# Reshaping an antibody against a CARD domain-containing protein

Our target was a CARD domain-containing protein from Sinocyclocheilus.

Target sequence: LKMAEIIVKNKLNLIKWLSSDHVILLQHVQVNQLIPTAQYRELMDMTGKDRVVIKLLDIILGKGENVCRDFLDLLKNDDVNELYPELRGWIKTVDTKDNALCTLIERPKLYSFIPYRHVKNRLKVHLVKLWLIFS

Starting antibody Fv, numbered sequentially along each chain: VH: QVQLQESGPGLVKPSETLSLTCSVSGGPTDDVAFTWIRQPPGKGLEWVGYIDDDGDTDYNPSLKSRITISVAPSKNHFSLELTSMTAADTAVYYCARSSKSNKKRPKYWGQGTLVTVSS VL: DIVMTQSPVSLPVTPGEPASISCNSSQSLVNSKRLNLLDWYLQKPGQSPKLMIYLYAIQKFGVPDRFSGSGSGTDFTLKISRVEAEDVGVYYCMQGLQERATFGPGTRVDIK

Backbone model:
């Protein structure tokens, strides 16, 4: 599953749910380093609750799949979602787990950042072979 | 709004067991943890321990052999038992609620109840 | 165990002026997800402590904007941009990194 797709599919609902208390959300986003400090300050200076949430979601979508996943994981945090009852129910249904095998099959690049000497050779070779077969 | 209230005896004899109950109202009953904190008169805060909604506990190592924390099945009460009380255990005892995401952060606090250990 | 220290021990303030409280830990409070697990509590006279700031910088809902937190690793600061009379009390930092959470010794803020 693509995390960006989940955000786009639910964007109207996310805007509705998150706009009621966007200041706390932005502080969580900033502390978790999902956006640079300059962008955080820009959002905090804006007017219009919906406009702030829309721009935040667009920034998150533009930063790529890992930031989208981290944002959805942030929404799973009780300190965040307790302010948004409808979000709290929905976010529990969202699967953000990273499946390493699926990731290797769906990404044509070799899994070269795992140190070869720290992984048992038979498992690493199997994953590389699967990746080459499906790429 | 989450509200917490401690109840129990204000005076305990040395060597006896303290038993405190905290009543909890408001807020969700899942994905929560409950915490006890104490404060000797004129001194700072000391974390005692927690229990979460699954029954998992963690206790201050200096008190661990003497502590039992439990939670009612309904999640509207939780308790502290502290055995073998001494004068050093004289303190205001606070109950608190934490999120399960950070079980050690007491977020909502009760009013506190003074427990004096005196012969 | 992580040892928490605070400075100053006592901070007399004039209403309308800024105030700054330091908290230091004997070990880094950064967890594996790069979050700083440092919280701030205020205990007003005759009251129980209340959470003010968590994750070193996030204001709890309802906390006035004049309170801000900063820092990282082992060094943290709570600032009050314009002190008001209701801000008097004892401020505690707390680390939530280890199994045993520990509080700092407190900083007493009083009106001069």
């Amino acid at each position: 599953l693509k995390m960006a797709e989940i955000i786009v599919k639910n964007k109207l609902n996310l805007i509705k749910w998150l706009s009621s208390d966007h200041v706390i959300l932005l502080q969580h986003v900033q502390v978790n380093q999902l956006i640079p400090t300059a962008q955080y300050r820009e959002l905090m200076d804006m007017t219009g609750k919906d406009r702030v949430v829309i721009k935040l979601l667009d920034i998150i979508l533009g930063k790529g799949e890992n930031v989208c996943r981290d944002f959805l994981d942030l929404l799973k945090n009780d300190d965040v979602n307790e302010l948004y009852p409808e979000l709290r129910g929905w976010i529990k249904t969202v699967d953000t787990k990273d499946n390493a095998l699926c990731t290797l099959i769906e990404r044509p690049k070799l899994y070269s950042f795992i140190p070869y000497r720290h992984v048992k050779n038979r498992l690493k070779v199997h994953l590389v072979k699967l990746w080459l077969i499906f790429s | 709004q989450v509200q917490l209230q401690e109840s129990g005896p204000g005076l305990v004899k040395p060597s006896e067991t303290l038993s405190l109950t905290c009543s909890v109202s408001g807020g969700p009953t899942d994905d929560v943890a409950f915490t006890w904190i104490r404060q000797p008169p004129g001194k700072g805060l000391e974390w005692v321990g927690y229990i979460d909604d699954d029954g998992d506990t963690d206790y201050n190592p200096s008190l661990k052999s003497r502590i039992t924390i439990s939670v009612a099945p309904s999640k509207n009460h939780f308790s502290l038992e502290l055995t073998s009380m001494t004068a050093a255990d004289t303190a205001v005892y606070y109950c608190a609620r934490s999120s399960k995401s950070n079980k050690k952060r007491p977020k909502y606090w009760g009013q506190g109840t003074l427990v004096t250990v005196s012969s | 165990d992580i040892v928490m220290t605070q400075s100053p021990v006592s901070l007399p303030v004039t209403p309308g002026e800024p105030a700054s409280i330091s908290c230091n830990s004997s070990q880094s409070l950064v967890n594996s997800k790069r979050l700083n697990l440092l919280d701030w509590y205020l205990q007003k006279p005759g009251q129980s402590p209340k959470l003010m700031i968590y994750l070193y910088a996030i204001q709890k809902f309802g906390v006035p904007d004049r309170f801000s937190g900063s820092g990282s690793g082992t060094d943290f600061t709570l600032k009050i941009s314009r002190v008001e009379a209701e801000d008097v009390g004892v401020y505690y930092c707390m680390q939530g990194l280890q199994e045993r959470a520990t509080f700092g010794p407190g900083t007493r803020v009083d009106i001069k």

Every structure and outcome here was predicted by a model, and none was measured in an experiment.

## 1. Heavy Lys107, light Ala57 and Lys60

We began with heavy p.Lys107Arg + light p.Ala57Val + light p.Lys60Asn. Lys107, in CDR-H3, formed salt bridges with target Asp79 and Glu82. In CDR-L2, Ala57 grazed target Gln27 and Val31, while Lys60 had no regular partner.

These swaps were expected to raise affinity, and we carried them forward. Arg107 kept only Asp79, but heavy Arg97 picked up Glu82, and heavy Asn102 gained a hydrogen bond to target Asn77. The light swaps added no contacts, so this richer polar network may explain the gain.

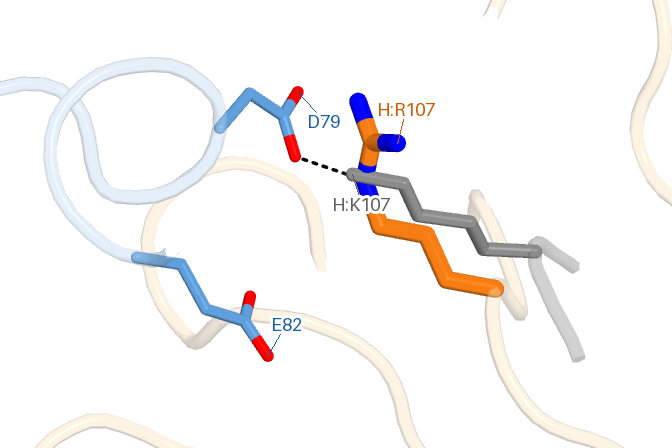
Heavy p.Lys107Arg beside target Asp79 and Glu82, with the old side chain gray, the new one orange and target residues blue. Here and below, any dashes link polar atoms that lie close in one sampled model; some don't hold up in repeat predictions, and the text doesn't count them.

## 2. Heavy Pro28, Ser101 and Asn102

Next came heavy p.Pro28Leu + heavy p.Ser101Ala + heavy p.Asn102Gly. Pro28, in CDR-H1, rested against target Arg88. In CDR-H3, Ser101 hydrogen-bonded to target Asp78, and Asn102 to Asn77 and Asp79.

When we introduced these, we saw much looser predicted binding. Leu28 still met Arg88, but Ala101 could hydrogen-bond only through its backbone, and Gly102 lost both bonds. Stripping polar groups from this loop was the likely cost.

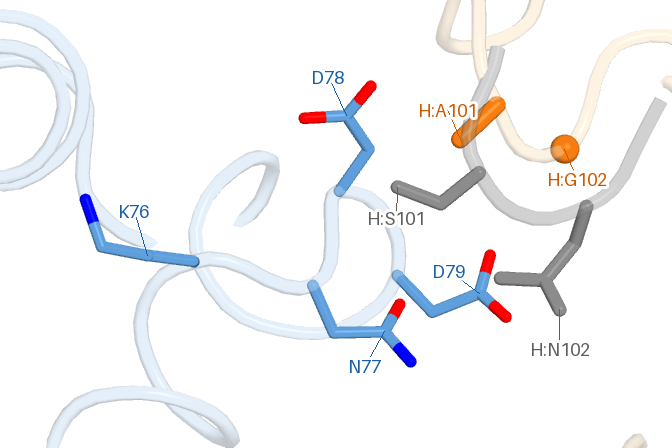
Heavy p.Ser101Ala + heavy p.Asn102Gly beside target Lys76, Asn77, Asp78 and Asp79.

## 3. Light Leu35 and Tyr56

This candidate carried light p.Leu35Ile + light p.Tyr56Ala. Leu35, in CDR-L1, lay against target Val31, whereas Tyr56, in CDR-L2, no longer made a lasting contact.

With this pair, predicted binding went up, giving a new best design so far. Ile35 preserved the hydrophobic contact with Val31, and Ala56 stayed clear of the target. The contacts did not explain the improvement.

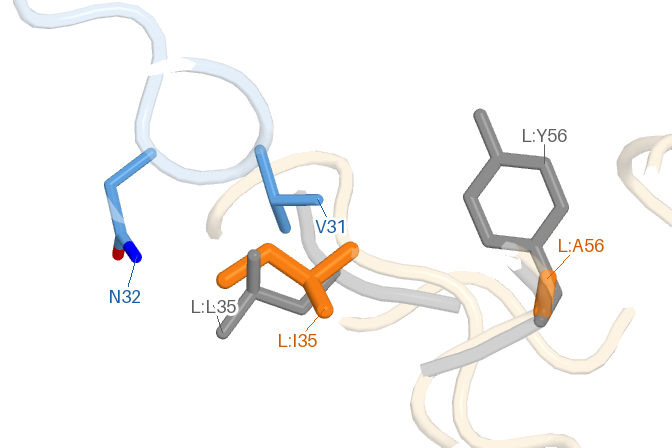
Light p.Leu35Ile + light p.Tyr56Ala beside target Val31 and Asn32.

## 4. Heavy Arg97, Lys100 and Arg107, light Gln59

Then came heavy p.Arg97Tyr + heavy p.Lys100Tyr + heavy p.Arg107His + light p.Gln59Tyr. In CDR-H3, Arg97 paired with target Glu82, Arg107 paired with Asp79, and Lys100 brushed Asp78. The backbone of Gln59, in CDR-L2, hydrogen-bonded to target Gln27.

Here, modelled binding worsened sharply, and the antibody could not be placed reliably. Removing three positive charges facing an acidic patch was a plausible cause.

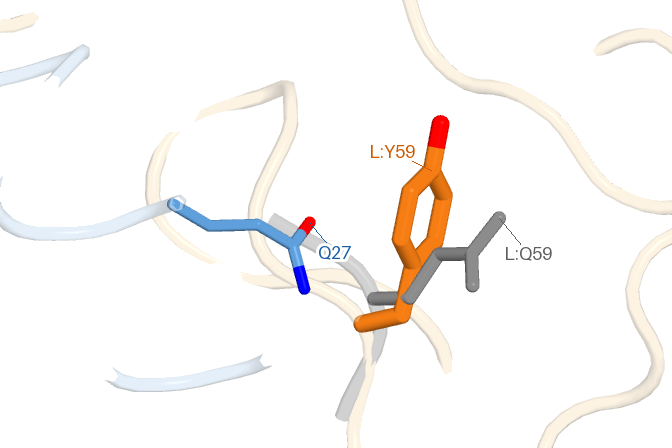
Light p.Gln59Tyr near target Gln27, with the variant overlaid on the earlier pose.

## 5. Heavy Lys100, Arg105 and Tyr108, light Tyr54

We turned to heavy p.Lys100Arg + heavy p.Arg105Lys + heavy p.Tyr108Asn + light p.Tyr54Asp. Arg105, in CDR-H3, formed a salt bridge with target Asp79, while Lys100 and Tyr108 skimmed Asp78 and Glu82, respectively. Framework Tyr54 hydrogen-bonded to target His28 and leaned against both His28 and Asp79.

With these swaps, affinity was predicted to decrease steeply, and no trustworthy complex emerged. The heavy swaps conserved charge, so I suspected Asp54, which traded an aromatic ring for an acid near Asp79.

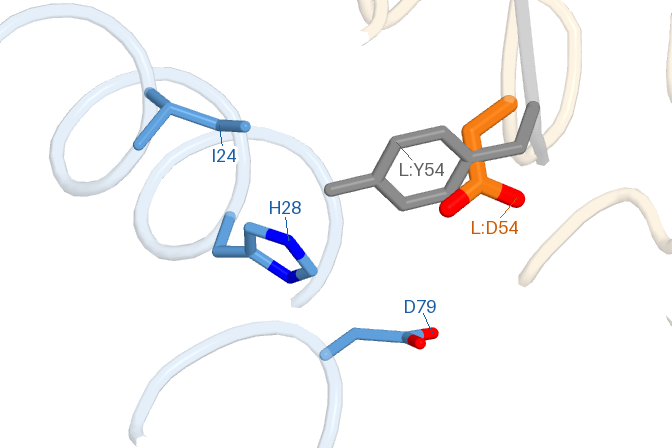
Light p.Tyr54Asp near target Ile24, His28 and Asp79, with the variant overlaid on the earlier pose.

## 6. Heavy Ser99 and Asn102, light Tyr54

Now we tried heavy p.Ser99Ile + heavy p.Asn102Asp + light p.Tyr54Ala. Ser99, in CDR-H3, sat against target Asp78, Asn102 bonded to Asn77 and Asp79, and Tyr54 spanned His28 and Asp79.

This combination was expected to lower affinity greatly, and its binding mode was uncertain. Asp102 may have repelled the target's acids, while Ala54 had no ring to offer His28.

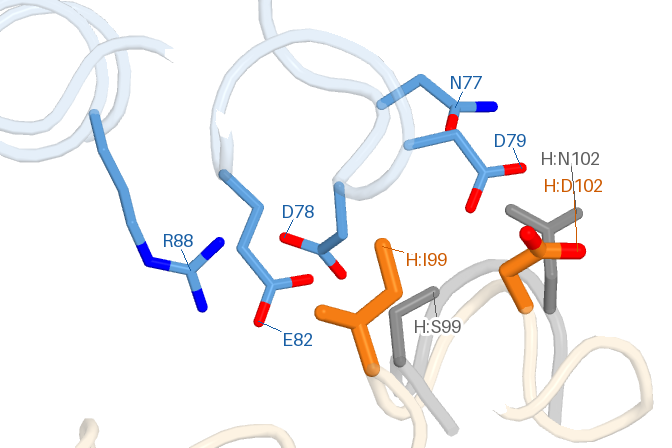
Heavy p.Ser99Ile + heavy p.Asn102Asp near target Asn77, Asp78, Asp79, Glu82 and Arg88, overlaid on the earlier pose.

## 7. Light Val57, Asn60 and Phe61

In CDR-L2 we made light p.Val57Ile + light p.Asn60Arg + light p.Phe61Asn. Val57 grazed target Gln27 and Val31, Asn60 grazed Ile24, and Phe61 rested on Leu83.

What we saw in the model was looser binding. Ile57 met Val31 more fully and Asn61 still reached Leu83, but heavy Ser101 lost its bond to the backbone of target Asp78. A polar asparagine probably also suited Leu83 less well than phenylalanine had.

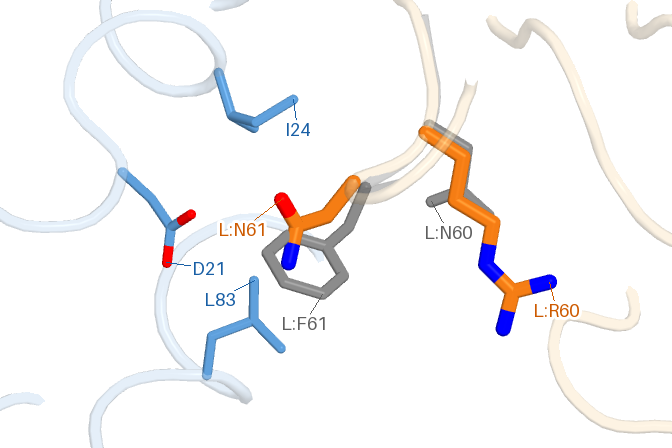
Light p.Phe61Asn + light p.Asn60Arg beside target Asp21, Ile24 and Leu83.

## 8. Heavy Ser101 and Arg105, light Ile58

Another candidate combined heavy p.Ser101Tyr + heavy p.Arg105Leu + light p.Ile58Trp. Ser101 bonded to target Asp78, and Arg105 paired with Asp79. Ile58, in CDR-L2, nestled against Gln27, His28 and Val31 on a target helix.

Predicted binding went far down, leaving no dependable pose. Leucine could not form the salt bridge, and the two large rings may have crowded the interface.

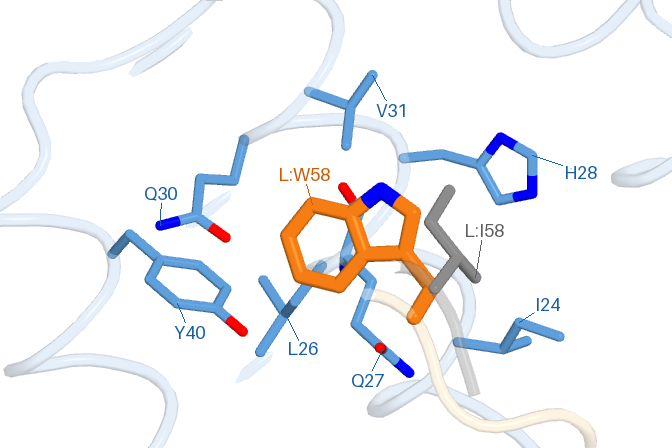
Light p.Ile58Trp near target Gln27, His28, Val31 and their neighbors, overlaid on the earlier pose.

## 9. Heavy Asp31, light Arg34, Ile58 and Phe61

We moved on to heavy p.Asp31Asn + light p.Arg34Leu + light p.Ile58His + light p.Phe61Tyr. Asp31, in CDR-H1, paired with target Lys92 but sat near the like-charged Asp78. Arg34, in CDR-L1, brushed target Gln33, Ile58 lay along the helix, and Phe61 touched Leu83.

Modelled binding worsened greatly, with no convincing placement. As with tryptophan, a ring at light 58 may have fitted less well than compact isoleucine, though neither was tested alone.

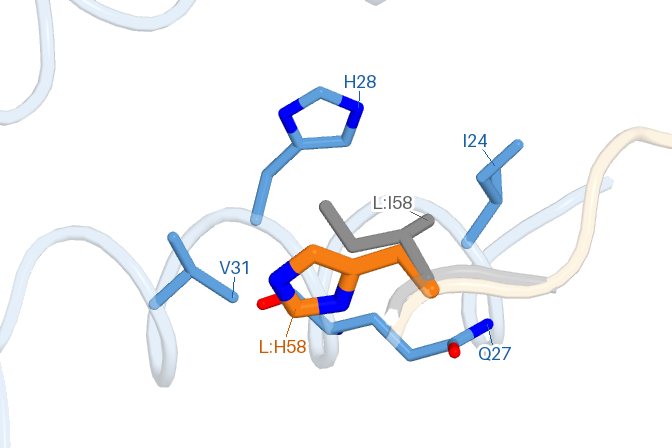
Light p.Ile58His near target Ile24, Gln27, His28 and Val31, overlaid on the earlier pose.

## 10. Heavy Phe34, light Arg34 and Gln59

Next were heavy p.Phe34Tyr + light p.Arg34Gly + light p.Gln59His. Phe34, in CDR-H1, had no regular target partner, Arg34 skimmed target Gln33, and Gln59 bonded through its backbone to Gln27.

Affinity was predicted to decrease. Yet His59 kept the backbone bond, Tyr34 stayed off the target, and Gly34 gave up only a faint contact, so the reason remained unclear.

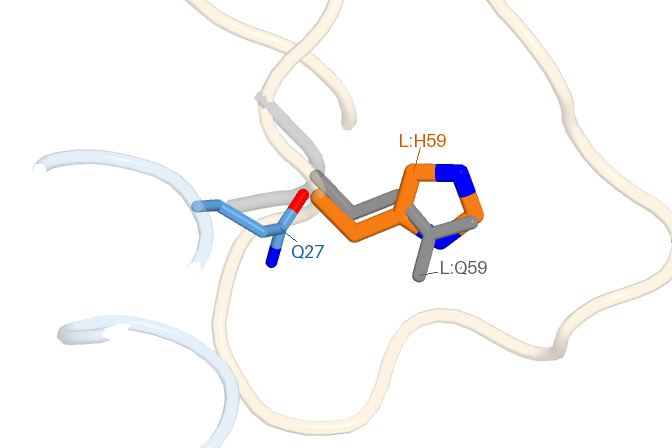
Light p.Gln59His beside target Gln27.

## 11. Light Arg34, Ile35 and Tyr54

Here we made light p.Arg34Leu + light p.Ile35Arg + light p.Tyr54Glu. Arg34 brushed target Gln33, Ile35 covered Val31, and Tyr54 engaged His28 and Asp79.

These swaps were expected to lower affinity substantially. Arg35 exchanged Val31 for a hydrogen bond to target Asn32, and heavy Asn102 lost Asn77. Glu54 gave up His28 and brought negative charge close to Asp79, which probably compounded those losses.

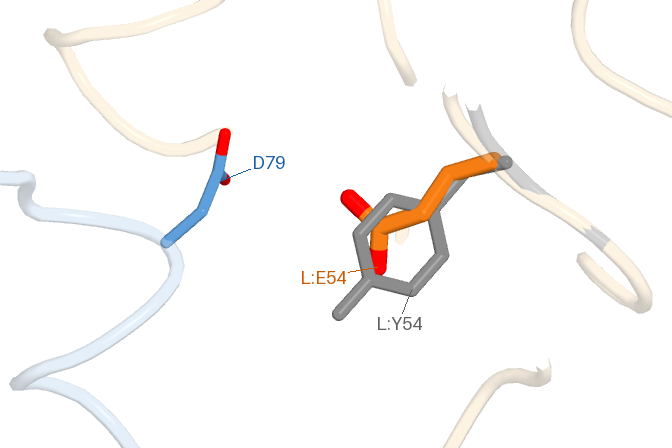
Light p.Tyr54Glu near target Asp79, with the old binder overlaid on the new pose.

## 12. Heavy Ser101, light Leu37 and Ala101

We then tried heavy p.Ser101Gln + light p.Leu37Gln + light p.Ala101Pro. Ser101 made several hydrogen bonds with target Asp78. Neither Leu37, in CDR-L1, nor Ala101, in CDR-L3, had a lasting contact.

We saw roughly steady predicted binding, and the best design so far stood. Gln101 kept the bond to the Asp78 backbone and leaned against target Asn77, perhaps offsetting the bonds it lost. Heavy Asp31 also no longer lay close to Asp78.

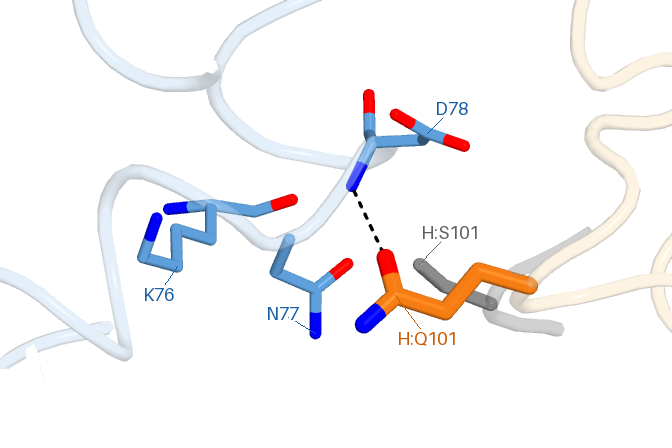
Heavy p.Ser101Gln beside target Lys76, Asn77 and Asp78.

## 13. Heavy Asp31, Ser101 and Pro106, light Leu37

This candidate had heavy p.Asp31Ala + heavy p.Ser101Gln + heavy p.Pro106Phe + light p.Leu37Gln. Asp31 sat between attraction to target Lys92 and repulsion from Asp78, and Ser101 bonded to Asp78. Pro106, in CDR-H3, and Leu37 had no regular partners.

Predicted binding went up, and we kept all four swaps. Gln101 behaved as before, and heavy Ser99 gained a hydrogen bond to Asp78, although CDR-H1 let go of target Lys92 and Arg88.

Both glutamines had appeared in candidate 12, which pointed toward Ala31, Phe106 or the absence of light Pro101. Removing the acid may have helped, but that candidate had also escaped the repulsion without improving.

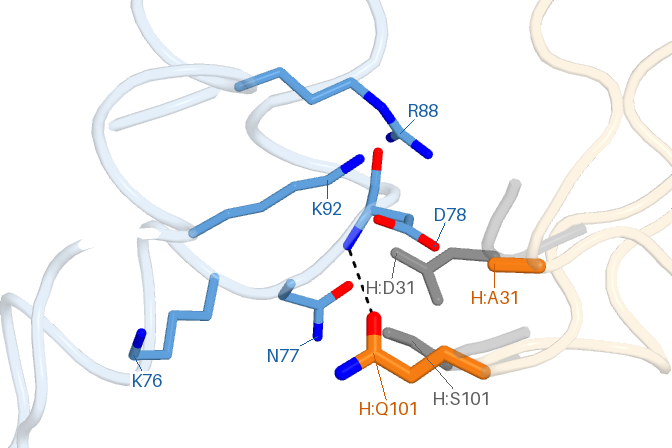
Heavy p.Ser101Gln + heavy p.Asp31Ala beside target Lys76, Asn77, Asp78, Arg88 and Lys92.

## 14. Heavy Ser99, light Ile35 and Tyr54

We also made heavy p.Ser99Tyr + light p.Ile35Asn + light p.Tyr54Ile. Ser99 bonded to target Asp78, Ile35 covered Val31, and Tyr54 spanned His28 and Asp79.

Modelled binding worsened markedly, and the antibody shifted. Tyr99 now met target Glu82, Asn35 left Val31, and Ile54 lost steady contact. Heavy Arg105 and Arg107 reached Glu82 in place of Arg97, but apparently could not compensate for the lost anchors.

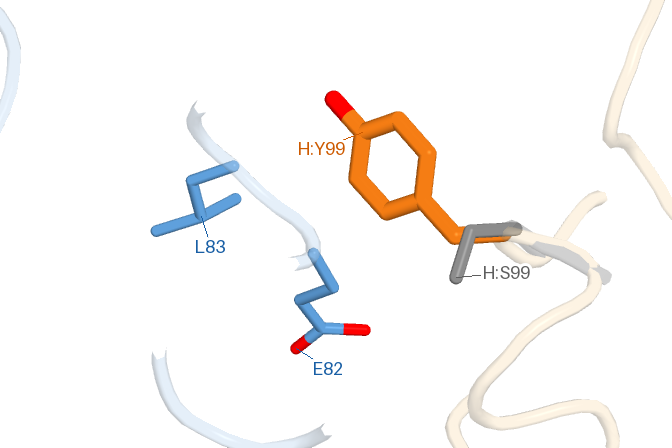
Heavy p.Ser99Tyr near target Glu82 and Leu83, with the old binder overlaid on the new pose.

## What the predictions favor

Candidate 13 was best overall, combining its swaps with those of candidates 1 and 3. It was predicted to bind far better than the start, through a confidently modelled interface.

Final sequence: VH: QVQLQESGPGLVKPSETLSLTCSVSGGPTDAVAFTWIRQPPGKGLEWVGYIDDDGDTDYNPSLKSRITISVAPSKNHFSLELTSMTAADTAVYYCARSSKQNKKRFRYWGQGTLVTVSS VL: DIVMTQSPVSLPVTPGEPASISCNSSQSLVNSKRINQLDWYLQKPGQSPKLMIYLAVIQNFGVPDRFSGSGSGTDFTLKISRVEAEDVGVYYCMQGLQERATFGPGTRVDIK

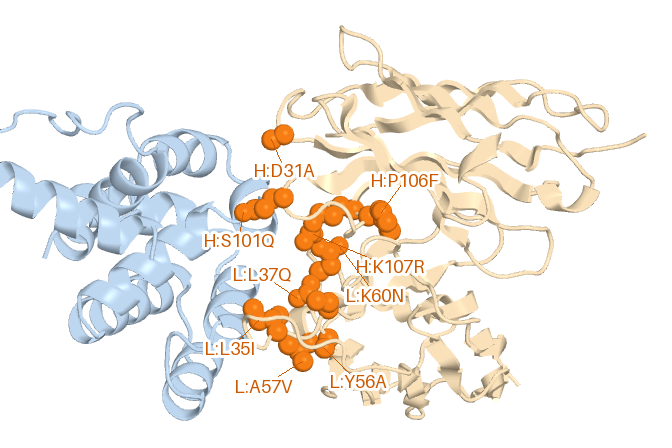
The final complex, with the target pale blue, the binder pale orange and side chains changed from the start as orange spheres.

Because swaps always came in groups, each preference is an inference. At the target's acidic patch, the predictions favored positive charge: heavy Arg97 for Glu82, and heavy Arg105 and Arg107 for Asp79. Around target Asn77 to Asp79, they favored neutral hydrogen-bonding side chains: heavy Ser99, Asn102, and glutamine or serine at 101.

On the light chain, they favored hydrophobic Ile35 and Ile58 against target Val31, Phe61 against Leu83, and Gln59 with its backbone bond to Gln27. Light Tyr54 offered both a ring and a hydrogen bond to target His28, and every candidate that replaced it fared far worse.

The changes to avoid, by these predictions, were acids near target Asp78 and Asp79, loss of the CDR-H3 arginines, polar side chains at light 35, and rings at light 58 or heavy 99 and 101.